# Fitting a nanobody to a polar face of a Bacillaceae ester cyclase

This site on a Bacillaceae ester cyclase offers little exposed hydrocarbon. Its strands, loops and adjoining helix present mostly carboxylates, hydroxyls and amides, along with a few basic side chains. A binder, here a nanobody, has to replace the hydrogen bonds to water that it displaces.

Target sequence: MSYKEIVQRFHDEVLNERKYENTSEFVSPQFVFCSNNSPASEGMESFRKYMSVFQDGFPDLTFETLHMAEEGDVVYLYWKGSGNNTASLMGMPPTNKYVEIQGISLFELDQGKIKMNRVVFNTVDMFQQLGVNPPQL

Starting nanobody: EVQLVESGGGLVQAGGSLRLSCAASGSISSRLQMRWYRQAPGKQRELVASISRGGRTNYVDSVKGRFTISRDNAENTLYLQMNSLKPEDTAVYYCWDSEGTRLTRGYWGQGTQVTVSS

Numbering runs sequentially along each chain, without an antibody scheme. Every complex described here is a model, and every binding outcome is a prediction drawn from those models.

At the start, the nanobody's CDR1 lies over target Asp60, Thr62 and Glu64, while CDR2 meets Asp12, Asn16, Glu17, Arg18 and Pro59. The framework rests on Asn84 and Thr86, and CDR3 reaches Lys80. Each candidate is compared with the parent sequence, the best design up to that point.

## Threonine in place of Ser52, aspartate in place of Arg102

The predicted effect of these two mutations is negative. In the parent, Ser52 hydrogen-bonds to target Glu17, and Arg102 only grazes Leu66 and His67. The candidate cannot be placed reliably. A branched side chain may crowd position 52, or the new carboxylate may suit this acidic surface poorly.

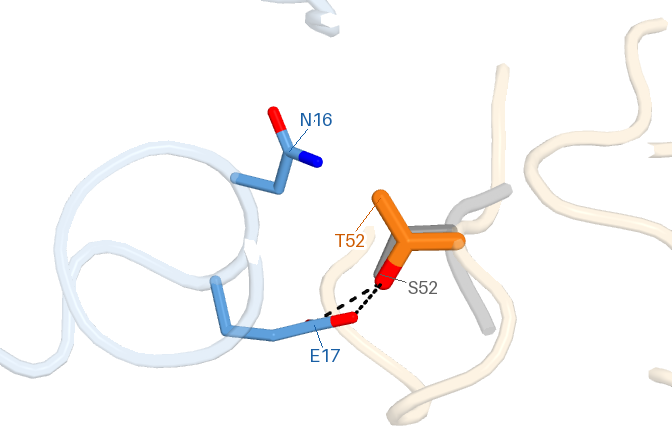
Threonine in place of Ser52 near target Asn16 and Glu17, with the old side chain gray, the new one orange and target residues blue. In every panel, a dashed line is a polar contact in that particular model; the description keeps to bonds found in a majority of the models.

## Phenylalanine in place of Leu32, serine in place of Arg35, glycine in place of Asn58

This candidate is predicted to bind more weakly, and its position is uncertain. Leu32 lies against target Thr62 and Glu64, and Asn58 holds Pro59. Arg35 forms a salt bridge with Asp60 and hydrogen-bonds to the Asp60 backbone and Ser82. Serine could hardly span that network, though any of the mutations may contribute.

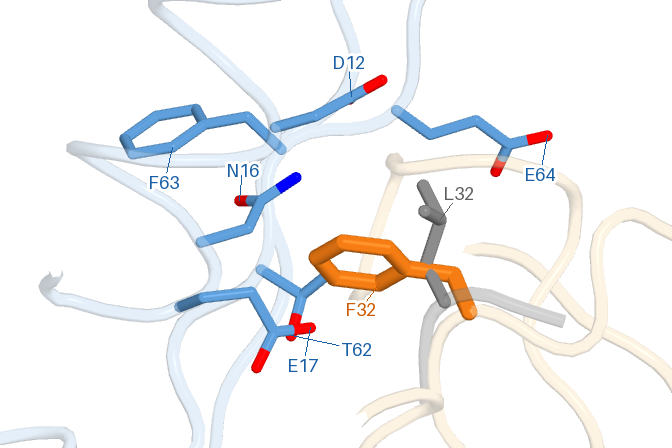
Phenylalanine in place of Leu32, laid onto the parent's pose near target Thr62, Phe63 and Glu64.

## Serine in place of Gly100, tyrosine in place of Thr101, tryptophan in place of Leu103

Together these are predicted to be harmless, with no gain, so the parent stays. Gly100 and Thr101 only brush target Glu64, and Leu103 has no lasting contact. Afterwards, Tyr101 skims Glu64 and Lys80, Ser100 and Trp103 find no steady partner, and Arg35 loses a hydrogen bond to Ser82. The added aromatic surface apparently goes unused.

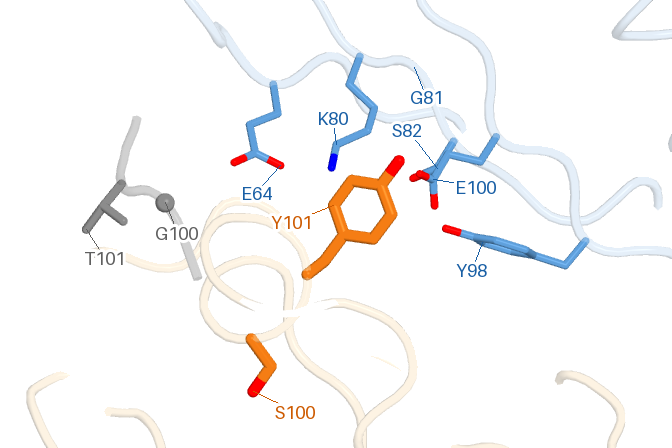
Tyrosine in place of Thr101 and serine in place of Gly100 near target Glu64 and Lys80, with the parent laid onto the new pose.

## Serine in place of Glu99, proline in place of Arg102

The modelled interface improves, and this candidate becomes the parent. Where Glu99 merely grazes target Glu64, Ser99 hydrogen-bonds to it through its backbone. Pro102 turns a glancing approach to Leu66 into close packing and adds a backbone hydrogen bond to Gln102. The nanobody's Trp96 also settles against target Tyr98. Relief of charge repulsion and a stiffer loop are both plausible causes.

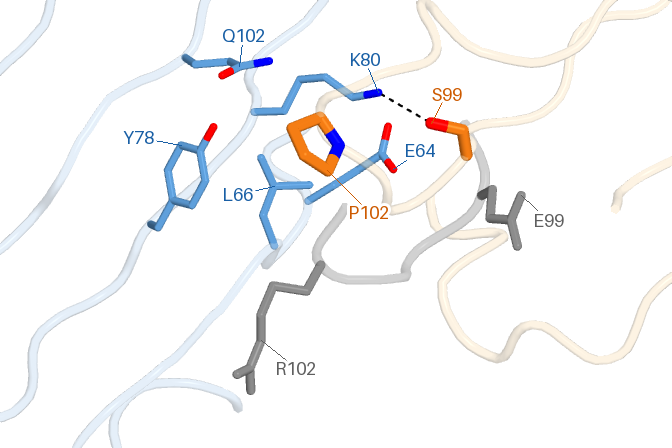
Proline in place of Arg102 and serine in place of Glu99 near target Glu64, Leu66 and Gln102, with the parent laid onto the new pose.

## Methionine in place of Gln33

This single mutation is predicted to be helpful and is carried forward. Gln33 hydrogen-bonds to target Thr62 and the Asp60 backbone, whereas Met33 simply lies against both residues. Those hydrogen bonds may scarcely repay the cost of stripping water from an amide, and methionine covers the patch more cheaply.

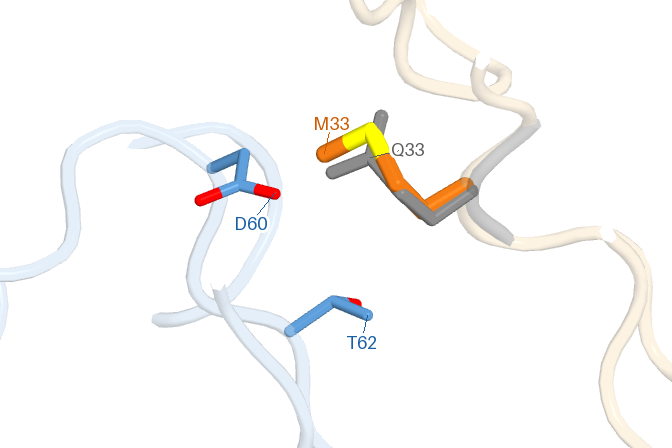
Methionine in place of Gln33 beside target Asp60 and Thr62.

## Arginine in place of Ser52, asparagine in place of Thr101

Predicted affinity is far lower, and no dependable pose emerges. In the parent, Ser52 bonds to target Glu17, and the Thr101 backbone now bonds to Lys80. Arginine would complement Glu17 in charge but may not fit. Both replacements at position 52 are larger than serine, although neither is tested alone.

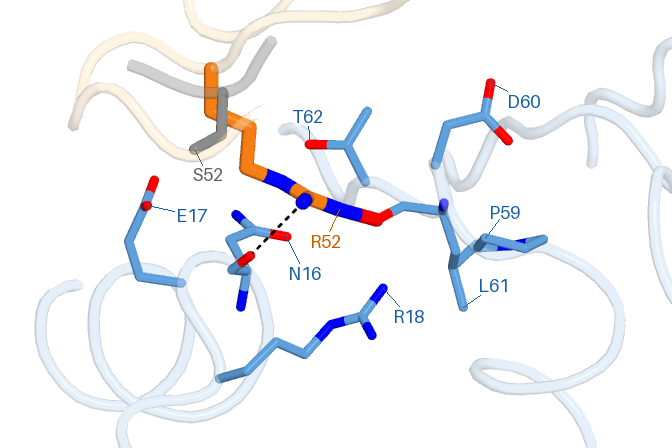
Arginine in place of Ser52 near target Asn16, Glu17 and Asp60.

## Threonine in place of Leu32, lysine in place of Arg53, glycine in place of Leu103

This candidate is predicted to bind more tightly and becomes the parent. Leu32 by now touches the target only lightly, whereas Thr32 hydrogen-bonds to Thr62 and Glu64 and nestles against the latter. Lys53 gives up the arginine's salt bridge with Asp12 and just brushes Glu17, while position 103 remains unengaged. CDR3 loses its bonds to target Lys80 and Gln102 and its packing with Glu100. The new hydroxyl is a likely source of the gain, but it is not isolated.

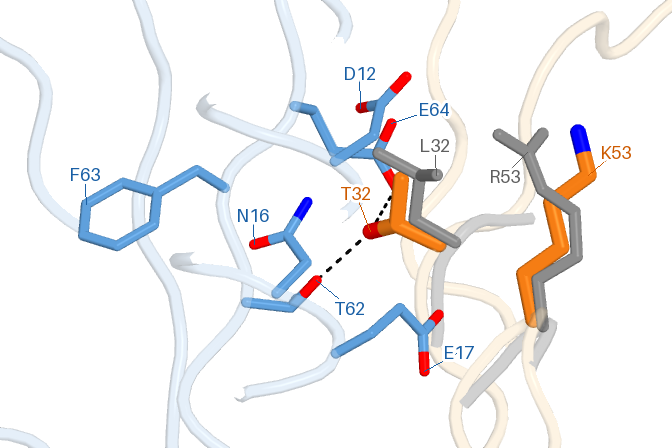
Threonine in place of Leu32 and lysine in place of Arg53 near target Asp12, Glu17, Thr62 and Glu64.

## Aspartate in place of Ser30

Predicted affinity is essentially unchanged, and the parent is kept. Ser30 hydrogen-bonds to target Glu64, while Asp30 makes no lasting contact, and Pro102 slips off Leu66. The serine's bond seems dispensable, perhaps because other nanobody residues also hold Glu64.

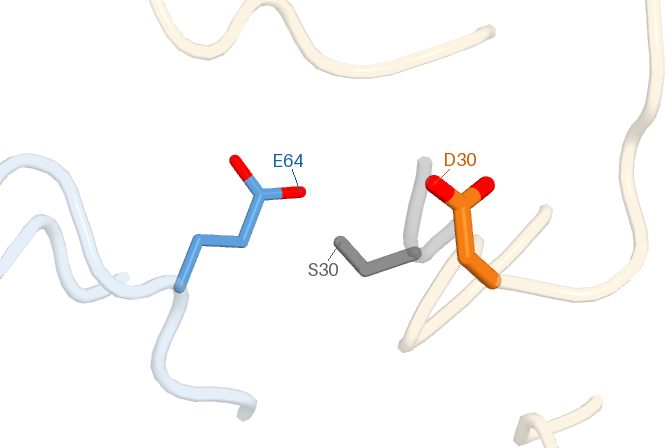
Aspartate in place of Ser30 near target Glu64.

## Phenylalanine in place of Arg56, methionine in place of Gly100

The modelled interface deteriorates sharply, leaving no reliable pose. Arg56 hydrogen-bonds to the backbone of target Asn16 and Pro59 and lies along Arg18 despite their like charges. Phenylalanine cannot donate those bonds. Methionine might also disturb the backbone bond from Gly100 to Glu64, although serine is tolerated there in an earlier parent.

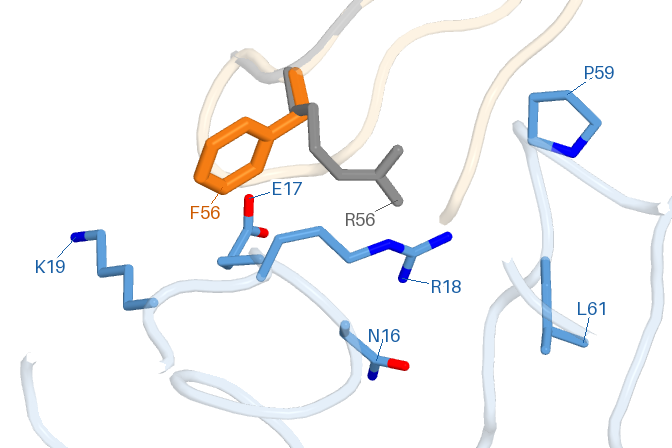
Phenylalanine in place of Arg56, laid onto the parent's pose near target Asn16, Arg18 and Pro59.

## Asparagine in place of Arg35

On its own, this mutation is predicted to be very harmful. Asn35 keeps none of the arginine's bonds to target Asp60 and Ser82, presumably because it lacks both reach and charge. Thr32 also loses its bond to Thr62, and Ser98 its bond to Glu64. New CDR3 contacts with Lys80 do not compensate.

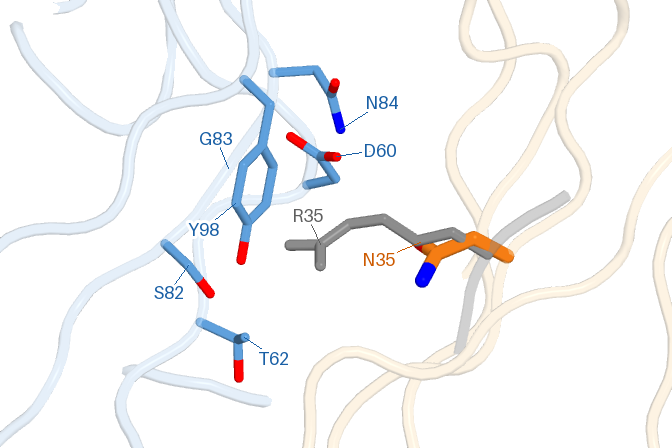
Asparagine in place of Arg35 near target Asp60 and Ser82.

## Aspartate in place of Arg56, histidine in place of Ser98, tyrosine in place of Ser99

The predicted effect is strongly negative, and the candidate has no well-defined placement. Aspartate might attract target Arg18, but like phenylalanine it cannot replace the bonds Arg56 donates to the backbone. Ser98 bonds to Glu64 and Ser99 skims Glu64 and Lys80, so rings at these positions may add crowding.

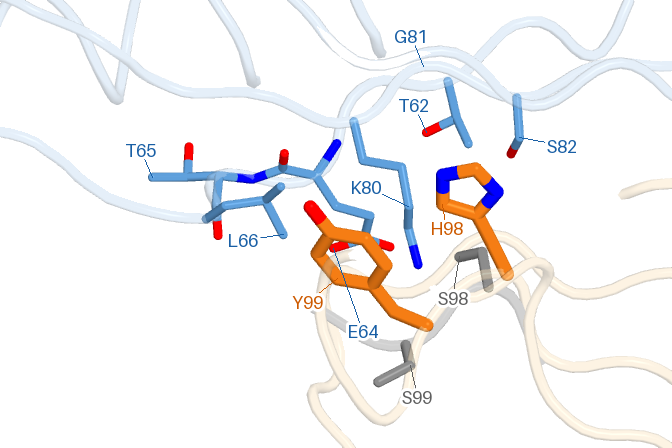
Histidine in place of Ser98 and tyrosine in place of Ser99, laid onto the parent's pose near target Glu64 and Lys80.

## Leucine in place of Arg35, serine in place of Gly106

This pair is predicted to bind much more weakly, with no trustworthy pose. Leucine offers nothing polar to target Asp60 or Ser82, while Gly106 only brushes Lys80 and Glu100. Given the asparagine result, losing Arg35 is the likelier cause.

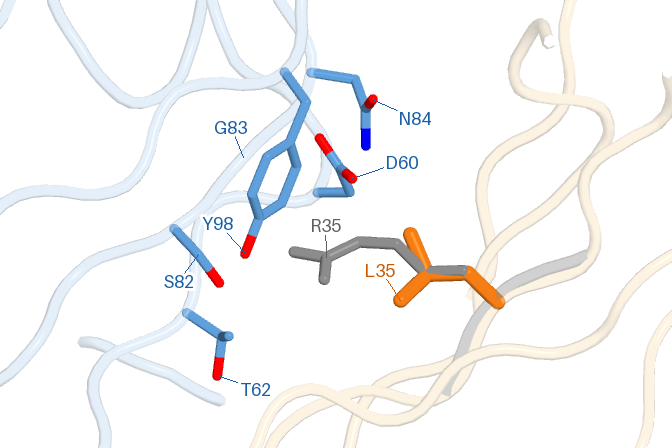
Leucine in place of Arg35, laid onto the parent's pose near target Asp60 and Ser82.

## Histidine in place of Thr32, alanine in place of Gly100

Predicted affinity is lower. His32 keeps the packing and backbone bond with target Glu64 but loses the threonine's side-chain bonds to Thr62 and Glu64. Ala100 trades a backbone bond to Glu64 for light contact along that strand. The nanobody's Arg105 regains its packing with Glu100, apparently too little to offset these losses.

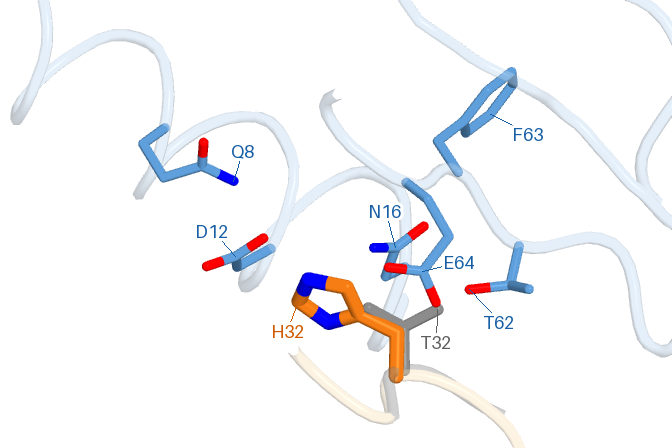
Histidine in place of Thr32 near target Thr62 and Glu64.

## Asparagine in place of Trp96, proline in place of Ser98

The modelled interface improves, making this the new parent. Asn96 gives up the tryptophan's contact with target Tyr98, and Pro98 exchanges the serine's bond to Glu64 for a backbone bond to Lys80. Gly100 and Pro102 also engage Lys80, the Lys53 backbone bonds to Glu17, and Thr32 eases off Glu64. Proline may steady CDR3 against Lys80, though the two mutations cannot be separated.

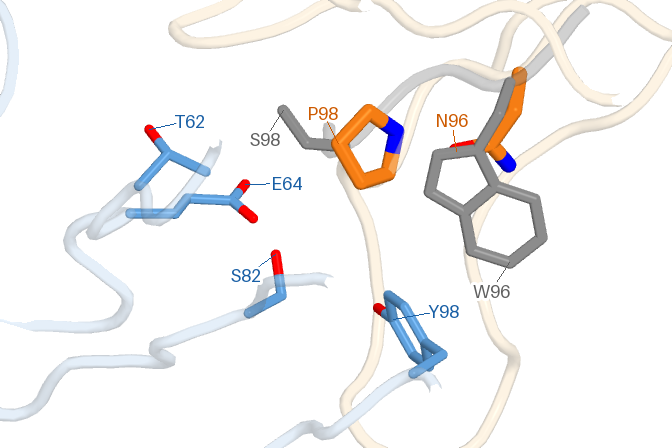
Proline in place of Ser98 and asparagine in place of Trp96 near target Glu64 and Tyr98.

## Leucine in place of Arg35, isoleucine in place of Gly54

These mutations are predicted to be severely harmful, and the complex cannot be modelled with confidence. Leucine again removes the side chain that bonds to target Asp60 and Ser82. Isoleucine may also crowd the turn where the Gly54 backbone bonds to Glu17.

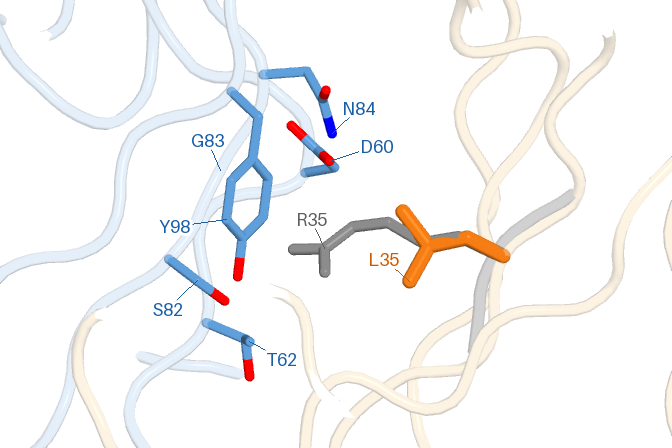
Leucine in place of Arg35, laid onto the parent's pose beside target Asp60, Ser82 and Asn84.

## The resulting design

The best design is the candidate that introduces Asn96 and Pro98, inheriting Thr32, Met33, Lys53, Ser99, Pro102 and Gly103. It is predicted to bind far more tightly than the starting nanobody, and its interface is modelled with confidence.

Final nanobody: EVQLVESGGGLVQAGGSLRLSCAASGSISSRTMMRWYRQAPGKQRELVASISKGGRTNYVDSVKGRFTISRDNAENTLYLQMNSLKPEDTAVYYCNDPSGTPGTRGYWGQGTQVTVSS

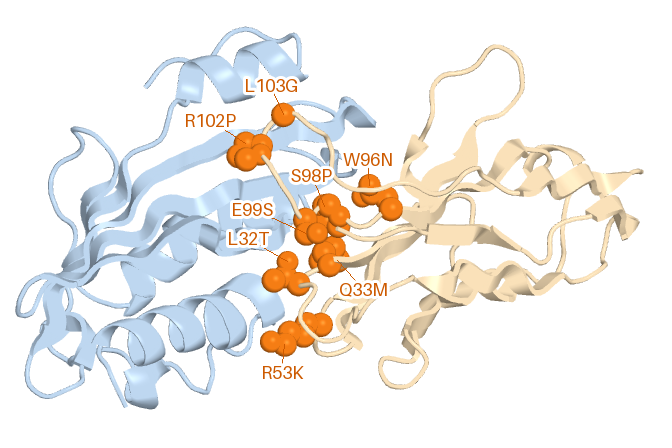
The whole final complex, with the target pale blue, the nanobody pale orange and side chains that differ from the start as orange spheres.

## What this target wants from a binder

The predictions most clearly favor arginine at nanobody position 35, reaching target Asp60 and Ser82, and methionine over glutamine at 33, covering Asp60 and Thr62. Both preferences rest on single mutations.

Combined mutations give more tentative support to a small hydroxyl at 32 for target Thr62, compact Ser52 and Gly54 beside Glu17, and Arg56 as a donor to the Asn16 and Pro59 backbone. Nanobody Asn58 on Pro59, and Tyr37 and Leu47 on Asn84, persist from the start. In CDR3, the predictions favor prolines and small residues: Pro98 and Gly100 bond to target Lys80 through their backbone, and Pro102 sits against Leu66, Lys80 and Gln102.

The models argue against replacing Arg35 and, less firmly, against losing Arg56, enlarging 52 or 54, or putting rings at 32. Aromatic bulk at 101 and 103 brings no predicted benefit.